Interviewer: What is the target?

Designer: The H protein of the glycine cleavage system, or possibly one domain of it.

Interviewer: Its sequence is: MGVVRGCEVPEDLLYNIDNNVWIRKESDGTATVGLTSYACSLAGQIVSYTPKKVGKAVKKDKSCATVESGKWVGPAKTPVSGEVVATNDAVAAKPGLINEDPYGEGWLVKIKPDDWDGETGDLKTGGDALAAFEAKMDSDGFGGC

The starting antibody Fv is: VH: QVQLVQSGAEVKKPGSSVKVSCKASGGDDSNIAISWVRQAPGQGLEWMGWIWLEAGGANYAQKFQGRVIITADESSNTAYMELNSLKSEDTAVYYCAKIAYVENPGLLWFRLGALDIWGQGTMVTVSS VL: DIVLTQTPLSLPVSLGDQASISCRSSQSLLDDDGDTYLHWYLQKPGQSPKLLIYKDPNRYSGVPDRFSGSGSGTDFTLKISRVEAEDLGVYFCSQSIHPRLATFGAGTKLELK

This is the structural model for those sequences.
Amino acid sequence: MGVVRGCEVPEDLLYNIDNNVWIRKESDGTATVGLTSYACSLAGQIVSYTPKKVGKAVKKDKSCATVESGKWVGPAKTPVSGEVVATNDAVAAKPGLINEDPYGEGWLVKIKPDDWDGETGDLKTGGDALAAFEAKMDSDGFGGC
Amino acid sequence: QVQLVQSGAEVKKPGSSVKVSCKASGGDDSNIAISWVRQAPGQGLEWMGWIWLEAGGANYAQKFQGRVIITADESSNTAYMELNSLKSEDTAVYYCAKIAYVENPGLLWFRLGALDIWGQGTMVTVSS
Amino acid sequence: DIVLTQTPLSLPVSLGDQASISCRSSQSLLDDDGDTYLHWYLQKPGQSPKLLIYKDPNRYSGVPDRFSGSGSGTDFTLKISRVEAEDLGVYFCSQSIHPRLATFGAGTKLELK
């Protein structure tokens, strides 16, 4: 488990650093998308979650879910293009689960990727992700989780 | 400076639907958030909902949930508001307006702000 | 929902008068970053609304300095120091403190005596 300024950053995930999201490929060929713990720290307590519907096509770097905290609203931007194949009923019932377990139970959508290998080359992982998040935290003026 | 131009006036029968367009032009290439606001004759302003023109999920006022569909066409930089099951009390001028949002740069999420640029309005009359 | 109550609903004036329009919010519009998410609009007859004050008390670009906003988290005032003919119309307050919940006051009509 990587940690940057007190924020958990699992080293086995792929990250879009600027969009502040993670993605994990599952053994069945689907991919799970969620917010990072850093994104959750910036957002505050999440109160609403509106994913794209199952069957909907989404494009890389476009919204796969709209998420709202008490102060902010915005897209979770998918790291890969594909079809939404699952949404998270546990998060729909309790949006704060995103804050409590962003890398586990707090996932946002599952996607069937159109072209995993062609679209993941710009994502960061491991030590490169930790270094990139630290640079982003510097740029954002963020002191720590 | 962004300019918003709406589709022309419409006359509709009760039970039908209307779809009003709002085309954004000018400005820089930044994403634009569009709000829909209506005003019945002699009445105040009533917020209906809003959408991003790029990558937009729509957001609706509770009163209009289930009756209004707000969509966007990114390629034409145009928002649409469709109101179904029209009644005589839906007779109003329908405005689109640009939201002057505040962005959280670390998160790339937004807060709503003022409506800084307004379209010219579209009169929708519902009569038998 | 956040309710905005405007008073008076009609404000008759003579040109050159000072005018004050009140907007009261059912909940605080002050955010923890110090910004107040209360806005003022003027709608002249036959025209679209136009922004006057955003995030009270900031004047929008091109708005004359005879317009000023003031207030606290729930009680707000729009003042016009010397009313001109072009200032006649309906004034609306509006709030945007929550991302999914924008509301308007009922309006105050500024009209000649």
């Amino acid at each position: 488990m990587g940690v940057v300024r007190g924020c958990e950053v699992p080293e086995d995930l792929l990250y879009n650093i600027d969009n502040n999201v993670w993605i994990r490929k599952e053994s069945d060929g689907t991919a799970t998308v969620g917010l990072t713990s850093y994104a959750c720290s910036l957002a505050g307590q999440i109160v609403s979650y509106t994913p794209k519907k199952v069957g909907k096509a989404v494009k890389k770097d476009k919204s796969c879910a709209t998420v709202e905290s008490g102060k902010w609203v915005g897209p979770a931007k998918t790291p890969v293009s594909g079809e939404v194949v699952a949404t998270n009923d546990a998060v729909a019932a309790k949006p704060g689960l995103i804050n409590e377990d962003p890398y586990g139970e707090g996932w946002l959508v599952k996607i069937k990727p159109d072209d995993w290998d062609g679209e993941t080359g710009d994502l960061k992982t491991g030590g490169d992700a930790l270094a990139a998040f630290e640079a982003k935290m510097d740029s954002d003026g963020f002191g720590g989780c | 400076q962004v300019q918003l131009v709406q589709s022309g006036a419409e006359v509709k029968k009760p039970g039908s639907s209307v779809k009003v367009s709002c085309k954004a032009s000018g400005g820089d290439d930044s994403n634009i958030a569009i709000s829909w606001v209506r005003q019945a004759p002699g009445q105040g302003l009533e917020w209906m909902g809003w959408i991003w023109l790029e990558a937009g999920g729509a957001n609706y006022a509770q009163k209009f949930q289930g009756r209004v569909i707000i969509t966007a066409d990114e390629s034409s930089n145009t928002a649409y508001m469709e109101l179904n099951s029209l009644k005589s009390e839906d007779t109003a001028v329908y405005y689109c307006a640009k939201i002057a949002y505040v962005e959280n740069p670390g998160l790339l999420w937004f807060r709503l702000g003022a409506l800084d640029i307004w379209g010219q309005g579209t009169m929708v009359t519902v009569s038998s | 929902d956040i309710v905005l109550t405007q008073t008076p609903l009609s404000l008759p004036v003579s040109l050159g008068d000072q005018a004050s329009i009140s907007c009261r919010s059912s909940q605080s519009l002050l955010d923890d970053d110090g910004d107040t998410y209360l806005h003022w609009y003027l709608q002249k007859p036959g025209q679209s609304p136009k922004l006057l004050i955003y995030k009270d008390p900031n004047r929008y670009s091109g708005v004359p300095d005879r317009f000023s906003g003031s207030g606290s988290g729930t009680d707000f005032t729009l003042k016009i120091s010397r009313v001109e003919a072009e200032d006649l119309g309906v004034y609306f307050c509006s709030q945007s403190i929550h991302p999914r919940l924008a509301t308007f006051g009922a309006g105050t009509k500024l009209e000649l005596k």

Where is the site?

Designer: It spans helix residues A39, L42 and A43, the G70–W72 loop, and neighboring strands carrying E68 and V73–P75. Target residues have no prefix, while H: and L: mark the antibody's heavy and light chains, each numbered sequentially. All structures and binding effects here come from computation rather than experiment.

Interviewer: Start with H:L107→F in CDR-H3.

Designer: The leucine rests against A39, L42, A43 and W72. With phenylalanine, computed binding goes down sharply, and no reliable pose emerges. The ring may be too bulky for this hydrophobic patch.

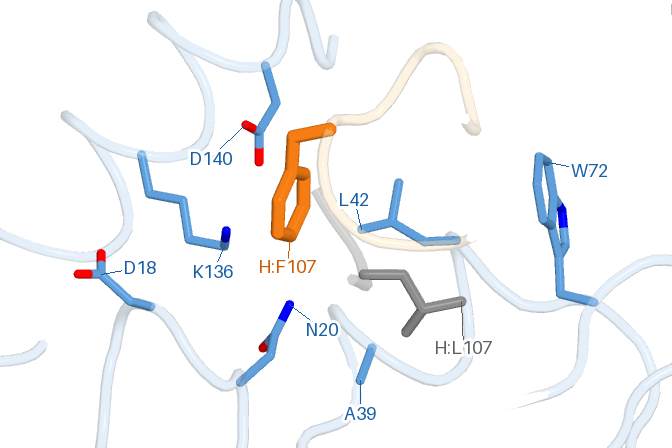
H:L107→F overlaid on the parent's pose near A39, L42 and W72, with the old side chain gray, the new one orange and target residues blue. Each close-up shows one of several predicted models, with close polar atoms joined by dashes; the text counts only contacts that most of the models share.

Interviewer: What about L:D33→Q in CDR-L1?

Designer: The aspartate forms a salt bridge with K71. The mutant ranks worse. Glutamine only grazes W72, L:D32 also loses its bridge to K71, and L:R100 stops packing against E68. Removing negative charge probably loosens the hold on that lysine.

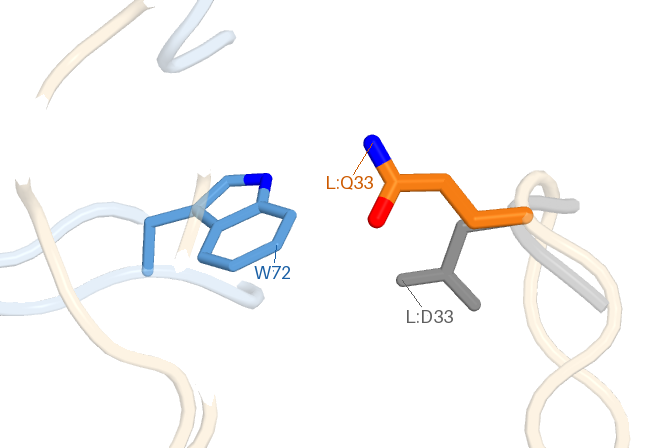
L:D33→Q near W72, with the parent overlaid on the new pose.

Interviewer: And H:W50→F together with H:L107→F?

Designer: The CDR-H2 tryptophan touches V73, and the leucine sits on its hydrophobic patch. The pair is inferior by the score. H:F50 finds no lasting contact, H:F107 keeps L42, A43 and W72 but misses A39, and H:G106 loses its backbone hydrogen bond to N20. The contacts don't explain why the pair suffers less than H:L107→F alone.

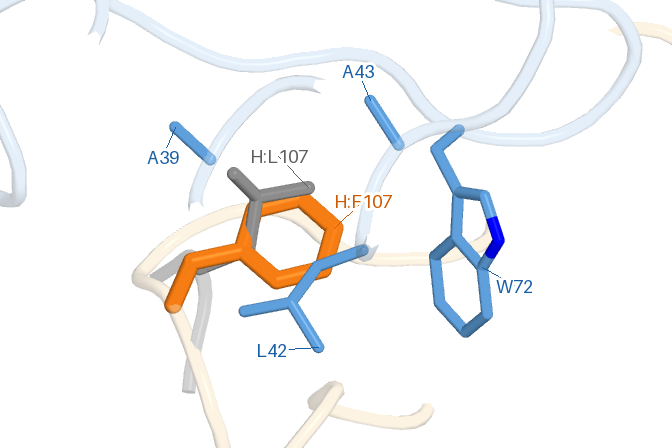
H:L107→F beside A39, L42, A43 and W72.

Interviewer: How does H:L107→V fare?

Designer: It shortens the side chain that reaches A39, L42, A43 and W72. Predicted affinity is far lower, with no trustworthy pose. Since larger and smaller residues both lose, the patch seems to select for shape as well as hydrophobicity.

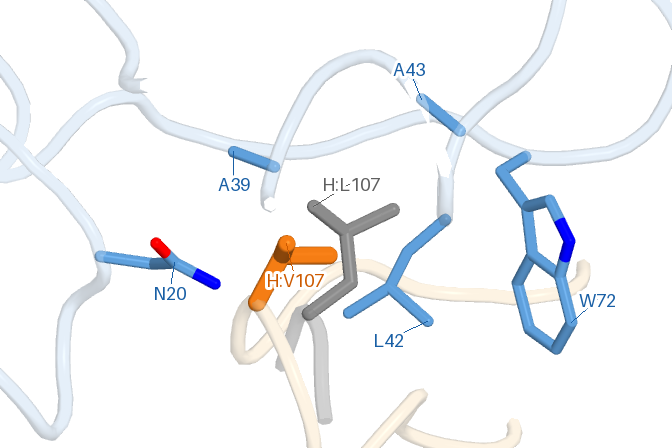
H:L107→V near A39, L42, A43 and W72.

Interviewer: Take H:N104→D, also in CDR-H3.

Designer: The asparagine lies against W72. This mutation is computed to be strongly unfavorable, and the pose is uncertain. Aspartate is nearly the same size, so its charge, or the loss of a hydrogen-bond donor, may be responsible.

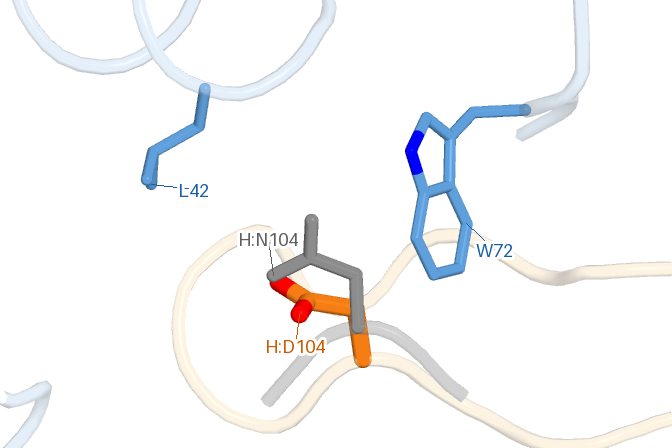
H:N104→D near L42 and W72.

Interviewer: What happens with H:W52→F and H:G106→A?

Designer: The tryptophan, in CDR-H2, has no persistent target contact, while the glycine's backbone hydrogen-bonds to N20 and K136. The pair ranks better and becomes the parent. H:F52 brushes V73, and H:A106 keeps the K136 bond, drops N20 and packs against L42 and D140. In CDR-L3, L:H98 gains a hydrogen bond to the G70 backbone, though L:P99 loses E68 and V73, and L:R100 loses its E68 salt bridge. Alanine's methyl may fill a small gap, but neither mutation can be credited separately.

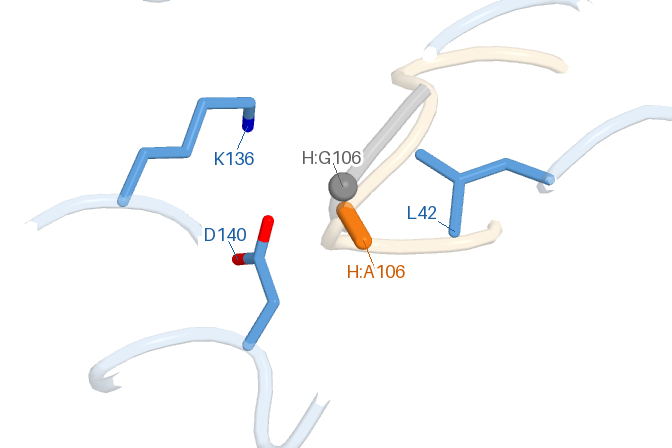
H:G106→A beside L42, K136 and D140.

Interviewer: Then H:A55→L, in CDR-H2?

Designer: The alanine only skims K52 and S63. Computed binding goes up, so leucine is carried forward. It packs against P75 and makes a backbone hydrogen bond to K52, and the salt bridge from L:R100 to E68 returns. The longer side chain probably covers nonpolar surface that alanine cannot reach.

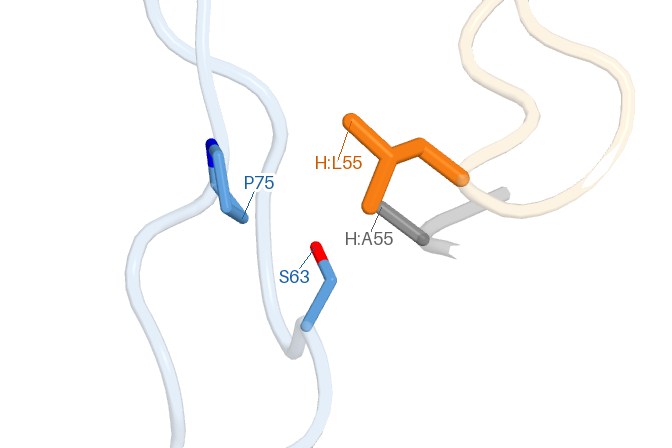
H:A55→L near S63 and P75.

Interviewer: What does H:F110→Y do?

Designer: This CDR-H3 residue makes a backbone-to-backbone hydrogen bond with V73. The ranking is essentially unchanged, so the parent stays. Tyrosine keeps the bond and packs against V73, while H:L55 picks up G74. The hydroxyl seems tolerated, but the added contacts bring no evident gain.

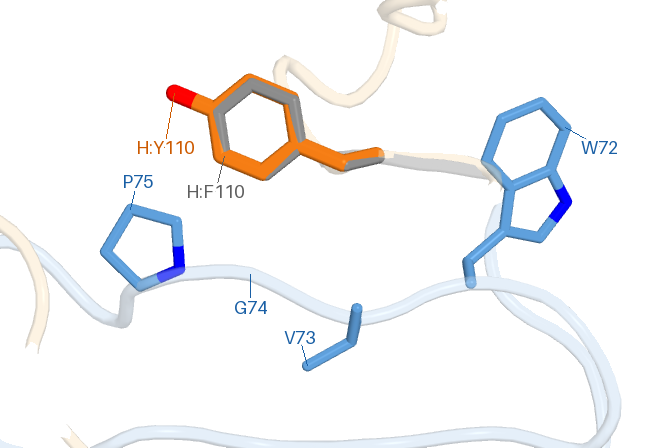
H:F110→Y beside W72, V73, G74 and P75.

Interviewer: Consider H:N104→T with H:F110→L.

Designer: In the parent, these touch W72 and bond to the V73 backbone, respectively. Together, the mutations rank far worse. Both interactions survive, and the loss is H:L107's contact with W72. That hardly explains so large a drop. The loop's shape may suffer, through either mutation or both.

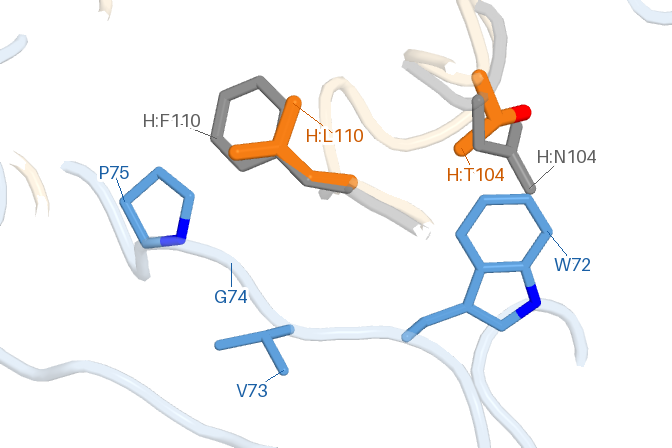
H:F110→L and H:N104→T near W72, V73, G74 and P75.

Interviewer: And H:F110→I by itself?

Designer: Again, it replaces the residue bonded to the V73 backbone. Predicted affinity is lower. Isoleucine retains the bond and packs against V73, which gains L:P99 as a partner but loses H:F52. Given tyrosine's result, an aromatic ring may support this loop better.

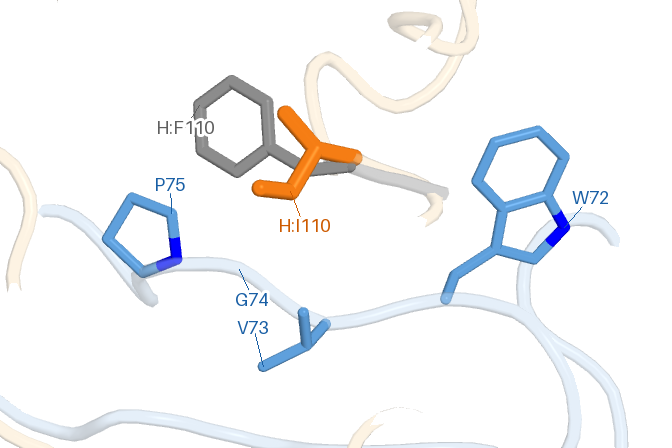
H:F110→I beside W72, V73, G74 and P75.

Interviewer: How about H:L112→F?

Designer: In the parent, this CDR-H3 leucine touches V73. The two designs are about level by the score, and leucine stays. Phenylalanine touches the same valine, so its extra bulk apparently finds nothing more to cover.

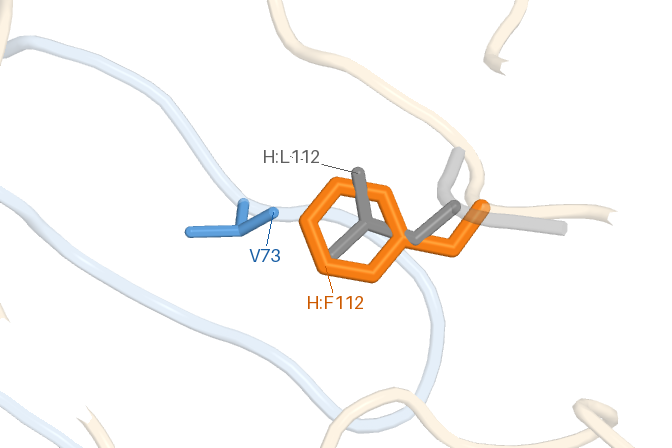
H:L112→F next to V73.

Interviewer: What comes of H:R111→N?

Designer: The arginine, in CDR-H3, lies against K71 and W72. Computed binding holds roughly steady, and the parent is retained. Asparagine keeps both contacts and hydrogen-bonds to the K71 backbone. L:D33 and L:D35 gain salt bridges to K71, but L:D32 loses its own, and L:H98 loses its G70 bond. These exchanges may cancel, even with a positive charge removed from beside the lysine.

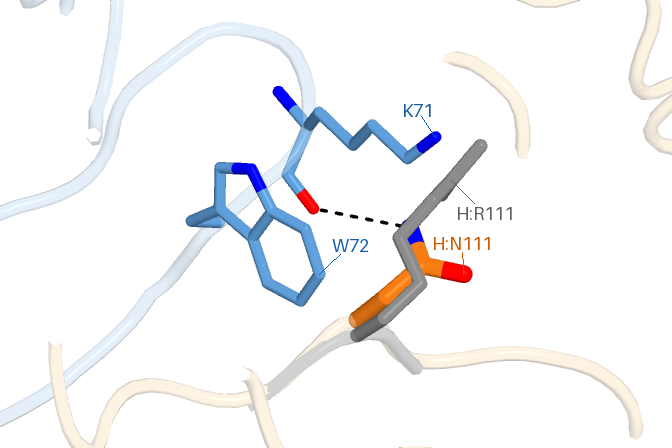
H:R111→N beside K71 and W72.

Interviewer: What about H:L55→F?

Designer: The leucine packs against P75 and bonds to K52 through its backbone. Phenylalanine is superior by the score, giving a new parent. It keeps both interactions and adds T66 and G74. A broad, flat ring likely suits the surface that glycine and proline leave accessible.

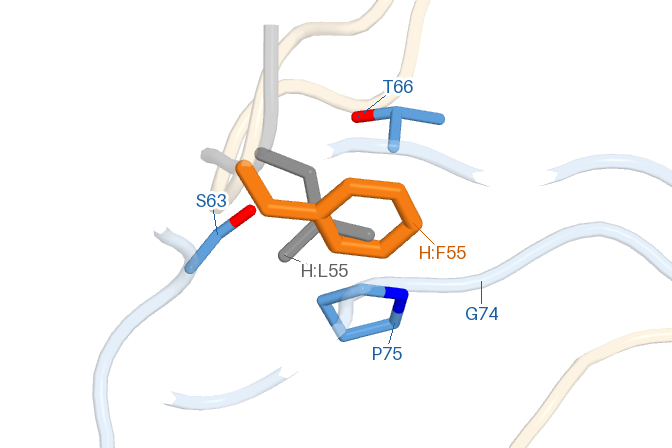
H:L55→F near S63, T66, G74 and P75.

Interviewer: And H:L112→I with L:R100→K?

Designer: The leucine contacts V73, and the arginine packs against E68. The combination is computed to be unfavorable. Isoleucine still meets V73, but lysine makes only glancing contact with V47, S48 and E68. Arginine's broader tip may fit better, although isoleucine could share the blame.

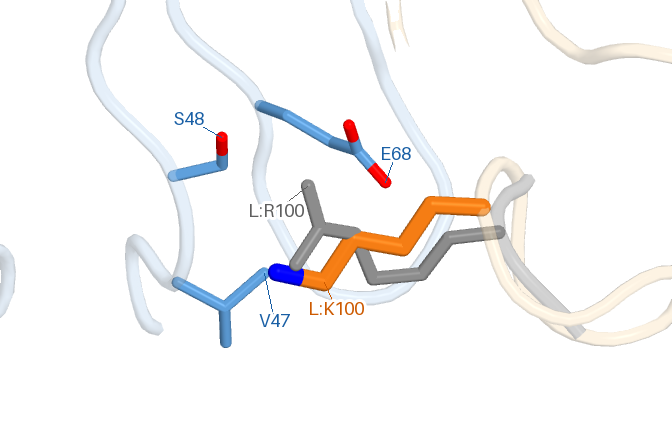
L:R100→K near V47, S48 and E68.

Interviewer: What of H:L107→I with H:W109→F?

Designer: The leucine covers A39, L42, A43 and W72. The CDR-H3 tryptophan touches L35, A43, V67, W72, V73 and G74, and hydrogen-bonds to the P75 backbone. This step ranks worse. Isoleucine loses W72, while phenylalanine loses L35 and, lacking the indole NH, merely packs against P75. Either loss could matter.

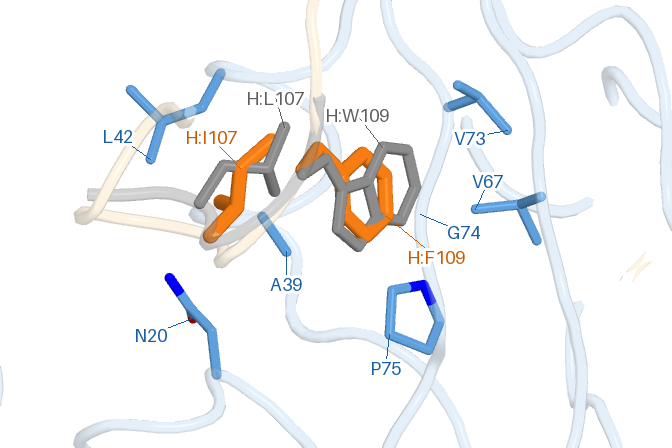
H:W109→F and H:L107→I near A39, L42, V67, V73, G74 and P75.

Interviewer: Which design is best overall?

Designer: The one carrying H:W52→F, H:G106→A and H:A55→F, the last reached through leucine. It ranks far better than the start, with a confidently predicted interface.

Its sequence is: VH: QVQLVQSGAEVKKPGSSVKVSCKASGGDDSNIAISWVRQAPGQGLEWMGWIFLEFGGANYAQKFQGRVIITADESSNTAYMELNSLKSEDTAVYYCAKIAYVENPALLWFRLGALDIWGQGTMVTVSS VL: DIVLTQTPLSLPVSLGDQASISCRSSQSLLDDDGDTYLHWYLQKPGQSPKLLIYKDPNRYSGVPDRFSGSGSGTDFTLKISRVEAEDLGVYFCSQSIHPRLATFGAGTKLELK

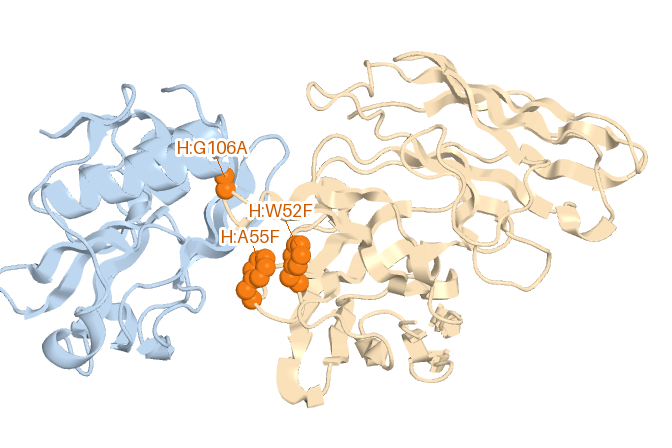
The final complex, with the target pale blue, the binder pale orange and side chains differing from the start as orange spheres.

Interviewer: So what does this target want from a binder?

Designer: The predictions favor a hydrophobic CDR-H3 core: leucine at H:107 against A39, L42, A43 and W72, and tryptophan at H:109 reaching L35 and the P75 backbone, though that tryptophan is only varied in a pair. They favor asparagine at H:104 beside W72 and an aromatic residue at H:110, whose backbone pairs with V73.

The clearest gain is a large nonpolar side chain at H:55, with phenylalanine covering T66, G74 and P75. Alanine at H:106 and phenylalanine at H:52 are favored jointly. On the light chain, keep the CDR-L1 aspartates around K71 and probably L:R100 against E68. H:111 tolerates asparagine and H:112 phenylalanine.

The predictions argue against resizing H:107, placing aspartate at H:104, putting isoleucine at H:110 or neutralizing L:D33.